# Nanobody edits against a DUF4279 domain-containing protein

The surface covered by this nanobody consisted mostly of strands, which presented aromatic and charged side chains, together with a protruding loop. It belonged to a DUF4279 domain-containing protein from Acidobacteriota.

Target sequence: MSHKYTVEFRIYGKSLDPAAVTADLGLEPCRTVNPGTRRADGRLLEGLWAFDGDPSEAFSGSLEEALRFVLDLLHPLKERILAYRTSAHLVWWCGHFQSSFDGGYTLSAAVLGQLSDFGVEFTVDNYFSESEATAE

Starting nanobody (VHH): QVQLQESGGGLVQPGGSLRLSCAASGSIFSINTMGWYRQAPGKQRELVAAIDSYGKPKYADSVKGRFTISRDNAKNTVYLQMNSLKPEDTAVYYCTADDIGRNAVYWGQGTQVTVSS

Co-folded model of the target and the binder:
Amino acid sequence: MSHKYTVEFRIYGKSLDPAAVTADLGLEPCRTVNPGTRRADGRLLEGLWAFDGDPSEAFSGSLEEALRFVLDLLHPLKERILAYRTSAHLVWWCGHFQSSFDGGYTLSAAVLGQLSDFGVEFTVDNYFSESEATAE
Amino acid sequence: QVQLQESGGGLVQPGGSLRLSCAASGSIFSINTMGWYRQAPGKQRELVAAIDSYGKPKYADSVKGRFTISRDNAKNTVYLQMNSLKPEDTAVYYCTADDIGRNAVYWGQGTQVTVSS
């Protein structure tokens, strides 16, 4: 089993209307959530519009390639997307699904430059796909 | 496609104890915070306790010192140990879980806890 990666560009907002985001950007989201549901800790869940471009499995083995794929799709709309910063929180939400204890990813200077130019926070969430550790 | 399965509810005397359990199953890889809410007749649903994936708990003031939340991450199970139970703890108790990866919240069906002499 190899490590797998996912990349989503996400827009969160307390009053976000995901259908309006889809109509405005002309991009089909992979996930949407309407705001207002109570979370497990009592806080209110924000609305979500999430976009991954419906990638092929070929991109799942490399965070670099997955990021390039989504960056290329979003680049023509960058100014329209960034306009949401006034009313919403924007983030790169990446998943790292670990099939082994060790291992990681490399990002080129080129991709790091593109992420910096986009100017949006970058998050990687690490998941161990096997339940082998019960002790901490 | 996450399911929460609750157990451990029932009838208990004042001053008694119960332990609730809630197991998460399905596509659970991004479950983070798990917790318990309760709803007594004629009242709004209220937070009882929550615990994050690192084991940091949060409690409602009305249960501090009497209730303890814990979790077993290997079993994806959250527990609520309820000691020194009072009649006002009578409620339907609901398990809940946050899915950070999906930005979703899941709820169990609820389990009745009745504290009565």

Numbering is sequential along each chain rather than by an antibody scheme. At the start, the binder's CDR1 lay against target F97 and Y127. Its framework, CDR2 and part of CDR3 surrounded the target's R39 to G42 segment, and the rest of CDR3 reached toward target R10, Y12, R31, L45 and L48.

A script chose the edits, all in the binder, and applied each set to the best design so far. Every structure and every change in binding was computed, and none was checked by measurement.

## S30T+K58R

With S30T+K58R, the predicted affinity for the target fell. Binder S30 in CDR1 had rested on target Y127, and K58 in CDR2 had hydrogen-bonded to the backbone of target D41. Both edits kept the general chemistry while adding bulk, but the candidate had no reliable pose to show which mattered. The starting design stayed.

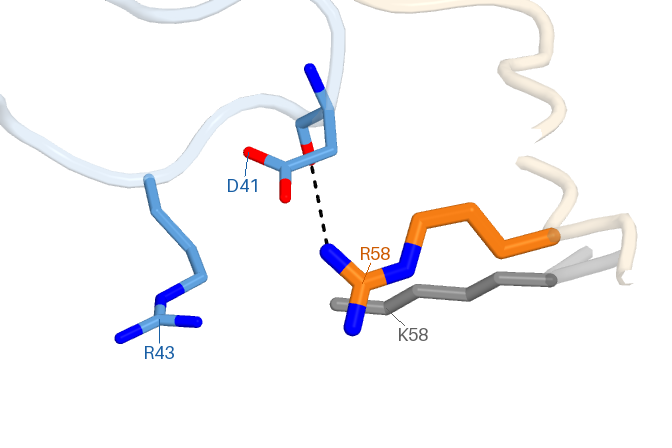
K58R near target D41 and R43, with the old side chain gray, the new one orange and target residues blue. Each close-up shows one of several predicted models, with close polar atoms joined by dashes; the text follows the consensus of the predictions, so the two can differ.

## N103L

For the N103L variant, the computed strength of binding shrank sharply. Binder N103 in CDR3 had lain against target Y12, L45 and L48 while hydrogen-bonding to the backbone of E46. Leucine suits such greasy neighbours, but its side chain cannot make that bond. Although the new pose was uncertain, this single edit suggested that hydrophobicity alone was not enough here.

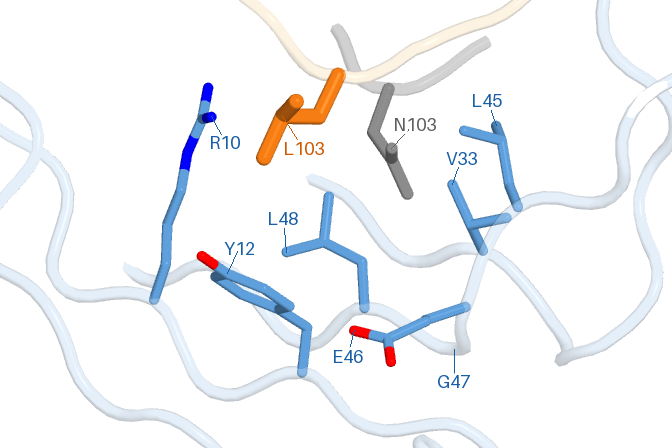
N103L among target Y12, V33, L45, E46 and L48.

## F29L+V105K

Against the target, the F29L+V105K variant was predicted to perform far worse than the best design so far. Binder F29 had packed against target F97 and Y127, and V105 in CDR3 against T37, R38 and R39. No dependable pose emerged. Removing an aromatic ring and placing a positive charge beside arginines were both plausible costs.

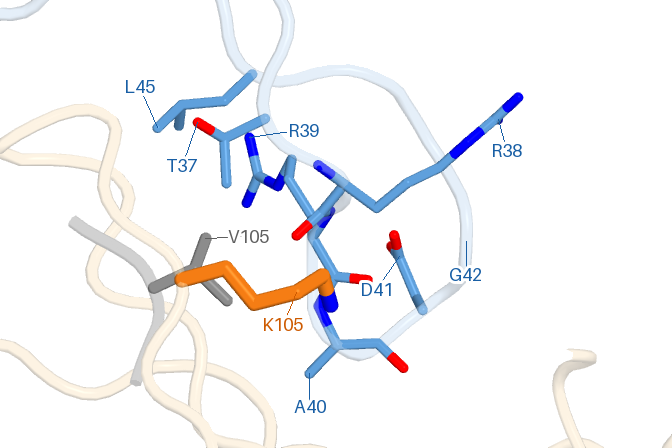
V105K, overlaid on the earlier pose, near target T37, R38, R39 and L45.

## F29W

After F29W, the binder showed a predicted gain in affinity over the best design so far. Tryptophan met the same target residues as phenylalanine, F97 and Y127, so the gain probably came from a broader ring covering this aromatic patch more fully. F29W was carried forward.

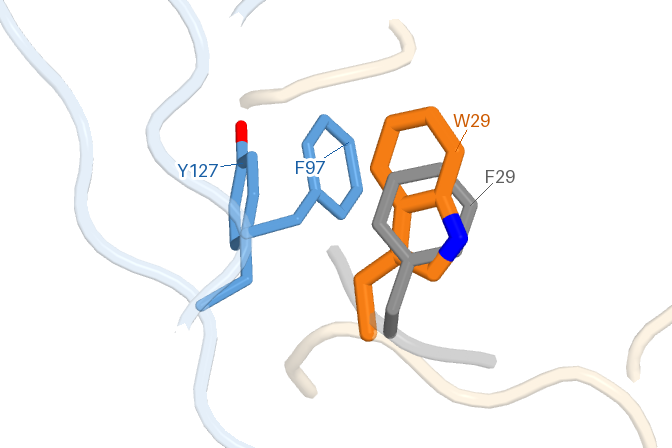
F29W beside target F97 and Y127.

## W29F+N103M

With W29F+N103M, the modelled affinity fell steeply. Binder F29 kept target F97 and Y127 and added S129, but gave up the ring already shown to be preferable. M103 retained only L48, losing L45 and the hydrogen bond to the E46 backbone. Elsewhere, binder I100 left target W93 and V105 left T37. Like leucine, methionine offered no good donor to replace the asparagine amide.

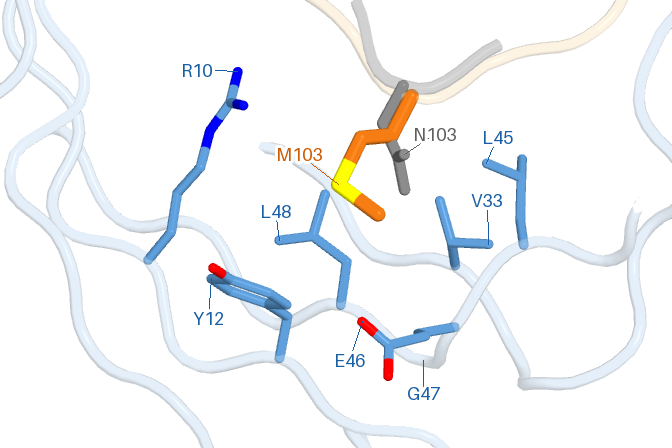
N103M among target Y12, V33, L45, E46 and L48.

## G35S+A97R

For the G35S+A97R variant, the predicted strength of binding shrank greatly. Binder G35 in CDR1 and A97 in CDR3 had only grazed target A40, and the candidate could not be placed with confidence. These small residues may have left room for the target's loop, or for the nanobody's own packing, that larger ones took away.

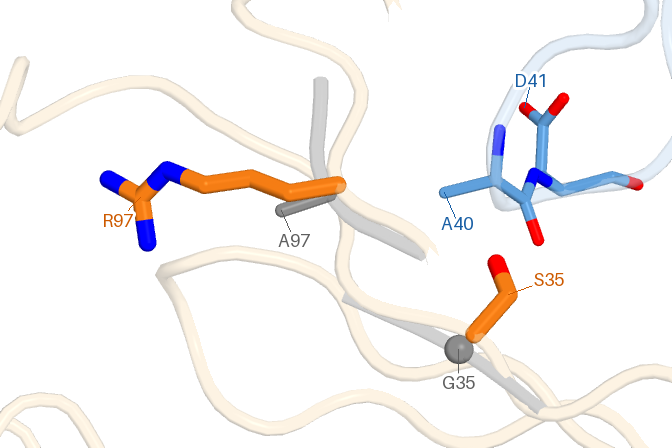
G35S+A97R, overlaid on the earlier pose, near target A40 and D41.

## G101E+N103R

Against the target, the G101E+N103R variant performed far worse in the prediction than the best design so far. Binder E101 kept the glycine's backbone hydrogen bond to target R10 and touched W93, but brought its negative charge close to D125. R103 spread across target Y12, V33, L45 and L48 without the bond to E46.

Binder T33 and I100 gained contacts with target R39, while Y37 slipped off A40, I100 left W93 and R102 approached the like-charged R31. Repulsion and the missing bond may have outweighed the added packing.

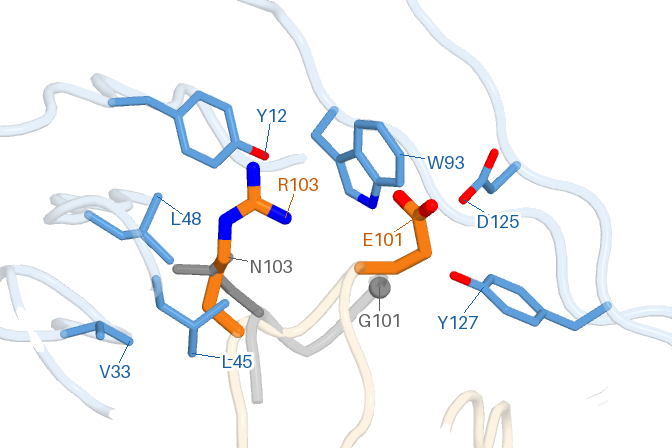
G101E+N103R with target Y12, V33, L45, L48, W93 and D125.

## N103Y+V105A

After N103Y+V105A, the binder showed a computed loss in affinity relative to the best design so far. Y103 kept the hydrogen bond to the target E46 backbone, packed against Y12, V33, L45, E46 and L48, and bonded to R31 through its own backbone. Binder A105, however, only brushed the T37, R39 and L45 surface that valine had covered, and I100 lost target W93. The smaller side chain at 105 may have cost more than tyrosine offered.

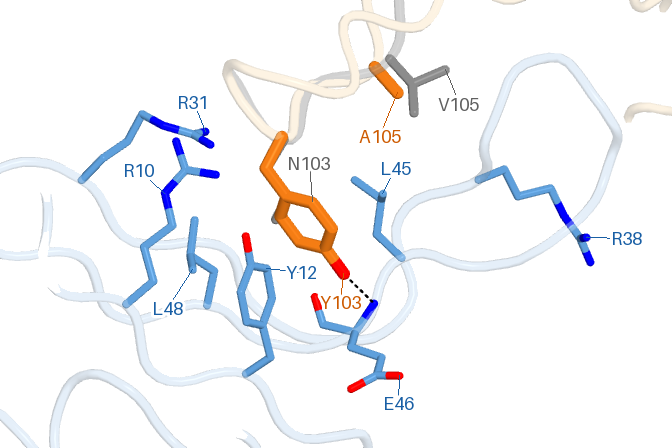
N103Y+V105A with target Y12, R31, R38, L45, E46 and L48.

## W29D+D98R

With W29D+D98R, the predicted affinity fell a long way, and no trustworthy pose remained. Binder W29 had covered target F97 and Y127, a poor setting for a small acid. D98 in CDR3 had formed a salt bridge with target R39 and a hydrogen bond to the A40 backbone. Although it also sat near the like-charged D41, reversing its charge would be expected to repel R39. Either edit could have explained the loss.

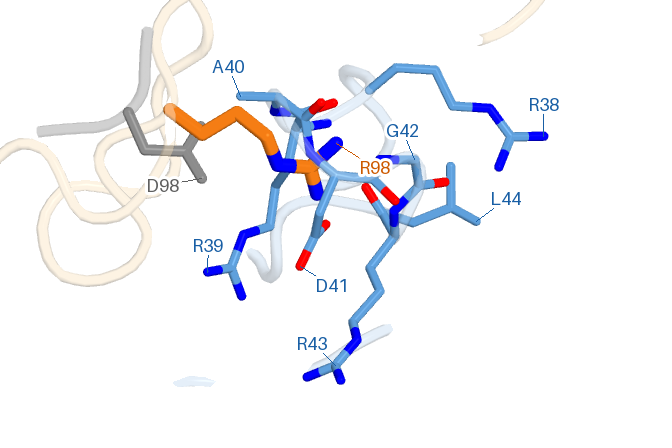
D98R, overlaid on the earlier pose, near target R39, A40 and D41.

## S30K+V105N

For the S30K+V105N variant, the modelled strength of binding shrank severely. Binder S30 had made only slight contact with target Y127, whereas V105 had packed against T37, R39 and L45. The new pose was unreliable, so the cause stayed open. A polar amide may have been a poor substitute for valine against the nonpolar parts of those side chains.

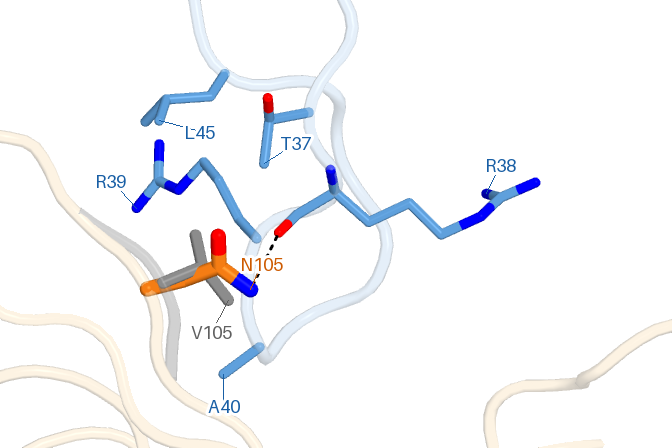
V105N near target T37, R38, R39 and L45.

## D98R+I100V

Against the target, the D98R+I100V variant was expected to perform far worse than the best design so far. It again removed the binder's salt bridge to target R39, and it shortened the CDR3 side chain that had touched W93. No pose was convincing. Because I100V was chemically mild, the charge reversal was the likelier cause, though it was not isolated.

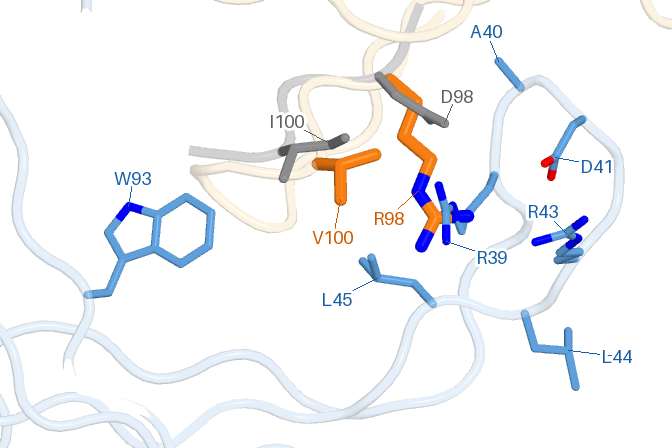
D98R+I100V, overlaid on the earlier pose, with target R39, A40, D41 and W93.

## D98N+R102D

After D98N+R102D, the binder showed a large predicted loss in affinity and had no well-defined pose. N98 kept the shape of aspartate but lacked the charge that had paired with target R39. Binder R102 had just skimmed target R31, so an acid there might have been attractive, but any such benefit did not rescue the pair.

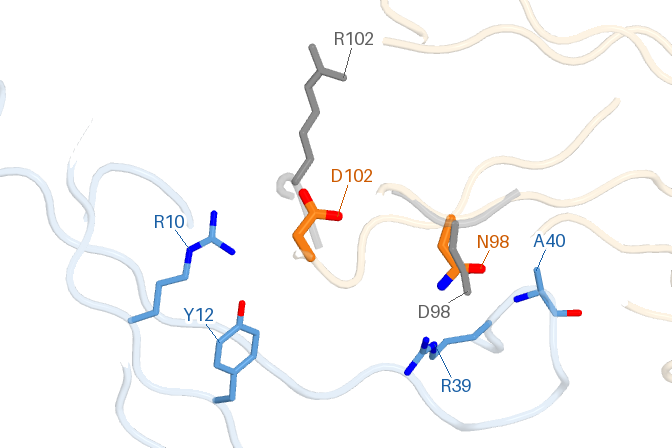
D98N+R102D, overlaid on the earlier pose, with target R10, Y12, R39 and A40.

## G35R+R102N

With G35R+R102N, the computed affinity fell heavily. Binder G35 had only lightly touched target A40, as had R102 with target R31, and no reliable new pose was found. Those faint contacts did not explain the result. Crowding at position 35 was one possibility, consistent with the earlier candidate that carried serine there.

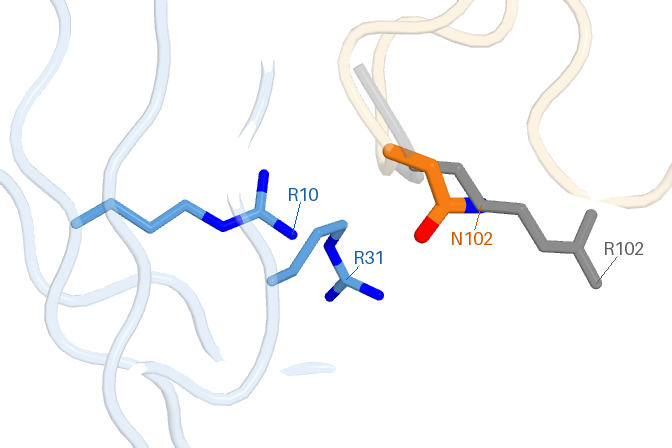
R102N, overlaid on the earlier pose, near target R10 and R31.

## I100L+N103Y

For the I100L+N103Y variant, the predicted strength of binding grew. Binder Y103 again covered target Y12, V33, L45, E46 and L48, with hydrogen bonds to the E46 backbone and to R31. Its ring and hydroxyl appeared to suit a hydrophobic patch with a polar edge. L100 packed against target R39 instead of W93, which binder W29 now reached.

Tyrosine had made the same contacts alongside V105A, so the different outcome could reflect keeping valine, adding leucine, or both. Both edits were carried forward.

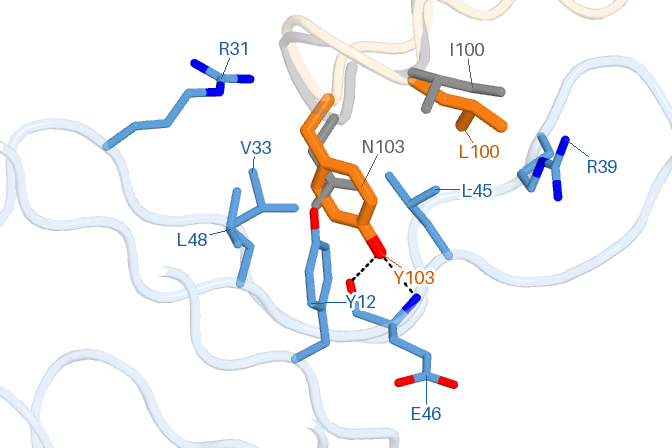
I100L+N103Y with target Y12, R31, V33, R39, L45, E46 and L48.

## R102G+Y103R

Against the target, the R102G+Y103R variant was modelled as far worse than the best design so far. Binder R102 had bonded to target R31 through its backbone, and Y103 had filled the patch around Y12 and L48. The candidate's pose was uncertain. Glycine may have loosened CDR3, while arginine replaced a well-fitted ring with a flexible, charged chain.

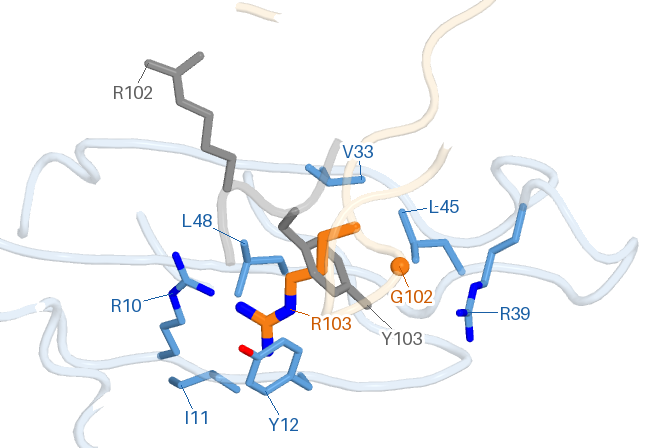
R102G+Y103R, overlaid on the earlier pose, with target R10, Y12, V33, L45 and L48.

## W29F+V105M

After W29F+V105M, the binder showed a predicted loss in affinity. Binder W29 had spanned target W93, F97 and Y127, whereas F29 reached only Y127. M105 kept target R39 and gained L45 but gave up T37 and R38. The reduced aromatic coverage agreed with the earlier preference for tryptophan, leaving methionine's own effect unclear.

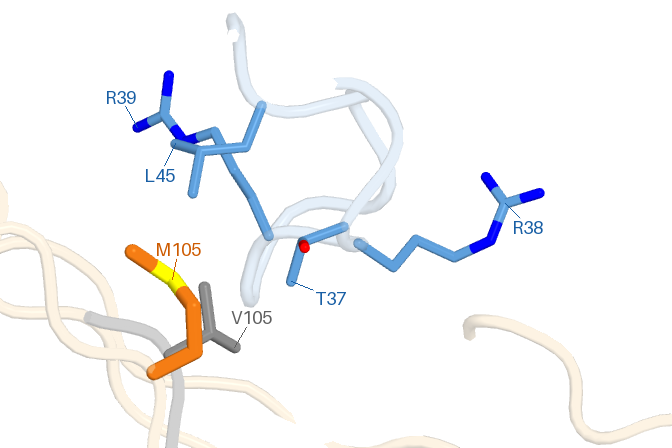
V105M near target T37, R38, R39 and L45.

## D99W+R102Y

With D99W+R102Y, the computed affinity rose. Binder D99 had made no lasting contact, but W99 packed against target F97 and Y127 and hydrogen-bonded to Y127. Y102 kept the backbone bond to target R31, added one to R10, packed against R31 and W93, and made a further hydrogen bond to R31. A neutral ring plausibly suited this arginine-rich spot better than another positive charge.

Binder W29 left target W93 and extended to F128, S129 and E132. D98 lost its packing against R39 but kept the salt bridge, and no longer sat close to D41. Both edits were retained, with neither tested alone.

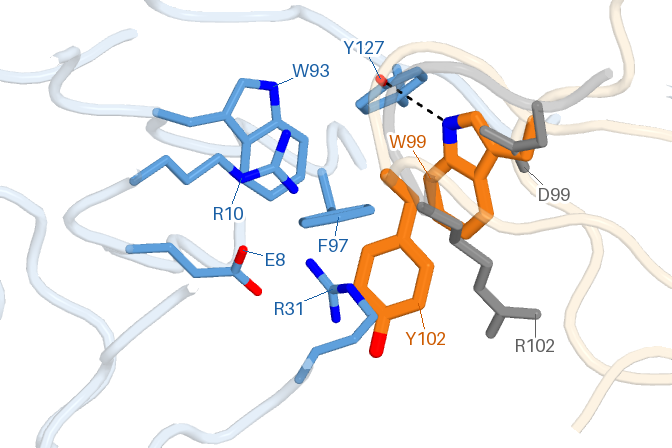
D99W+R102Y with target R10, R31, W93, F97 and Y127.

## The final design

The best design overall carried F29W+D99W+I100L+R102Y+N103Y. It was predicted to bind far better than the start, with a confidently modelled interface.

Final sequence: QVQLQESGGGLVQPGGSLRLSCAASGSIWSINTMGWYRQAPGKQRELVAAIDSYGKPKYADSVKGRFTISRDNAKNTVYLQMNSLKPEDTAVYYCTADWLGYYAVYWGQGTQVTVSS

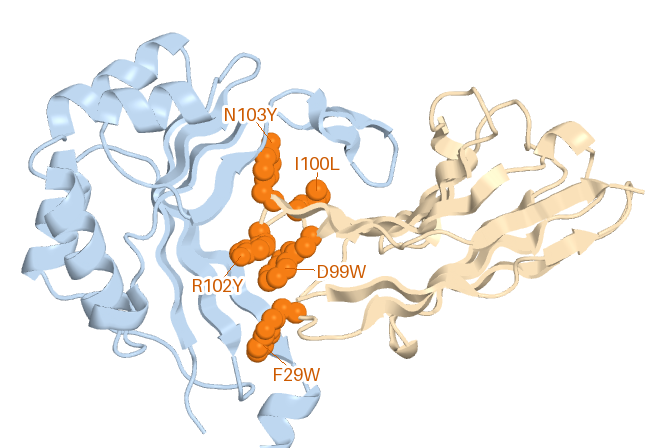
The whole final complex, with the target pale blue, the binder pale orange and side chains that differ from the start as orange spheres.

## What the predictions favor for this target

The predictions favored large aromatic side chains over the target's strands. Tryptophan at binder 29, the only improvement isolated by a single edit, shared target F97 and Y127 with tryptophan at 99. Tyrosine at 102 lay against target R31 and W93. Position 103 appeared to need both packing against Y12, V33, L45 and L48 and a hydrogen bond to the E46 backbone. Tyrosine supplied both, whereas every candidate with leucine, methionine or arginine there fared far worse.

Around the target's R39 to G42 segment, the favored binder kept aspartate at 98 for the R39 salt bridge, with leucine at 100 and valine at 105 as nonpolar neighbours. Binder Y37 and K58 hydrogen-bonded to the segment's backbone, while T33, L47, A50 and T96 packed around A40 and D41.

The predictions argued against shrinking the ring at 29, removing the negative charge at 98, enlarging G35 or A97, placing an acid at 101 near target D125, and replacing S30 or V105. These cautions rested largely on paired edits, many without a reliable pose, so the blame attached to any one position remained an inference.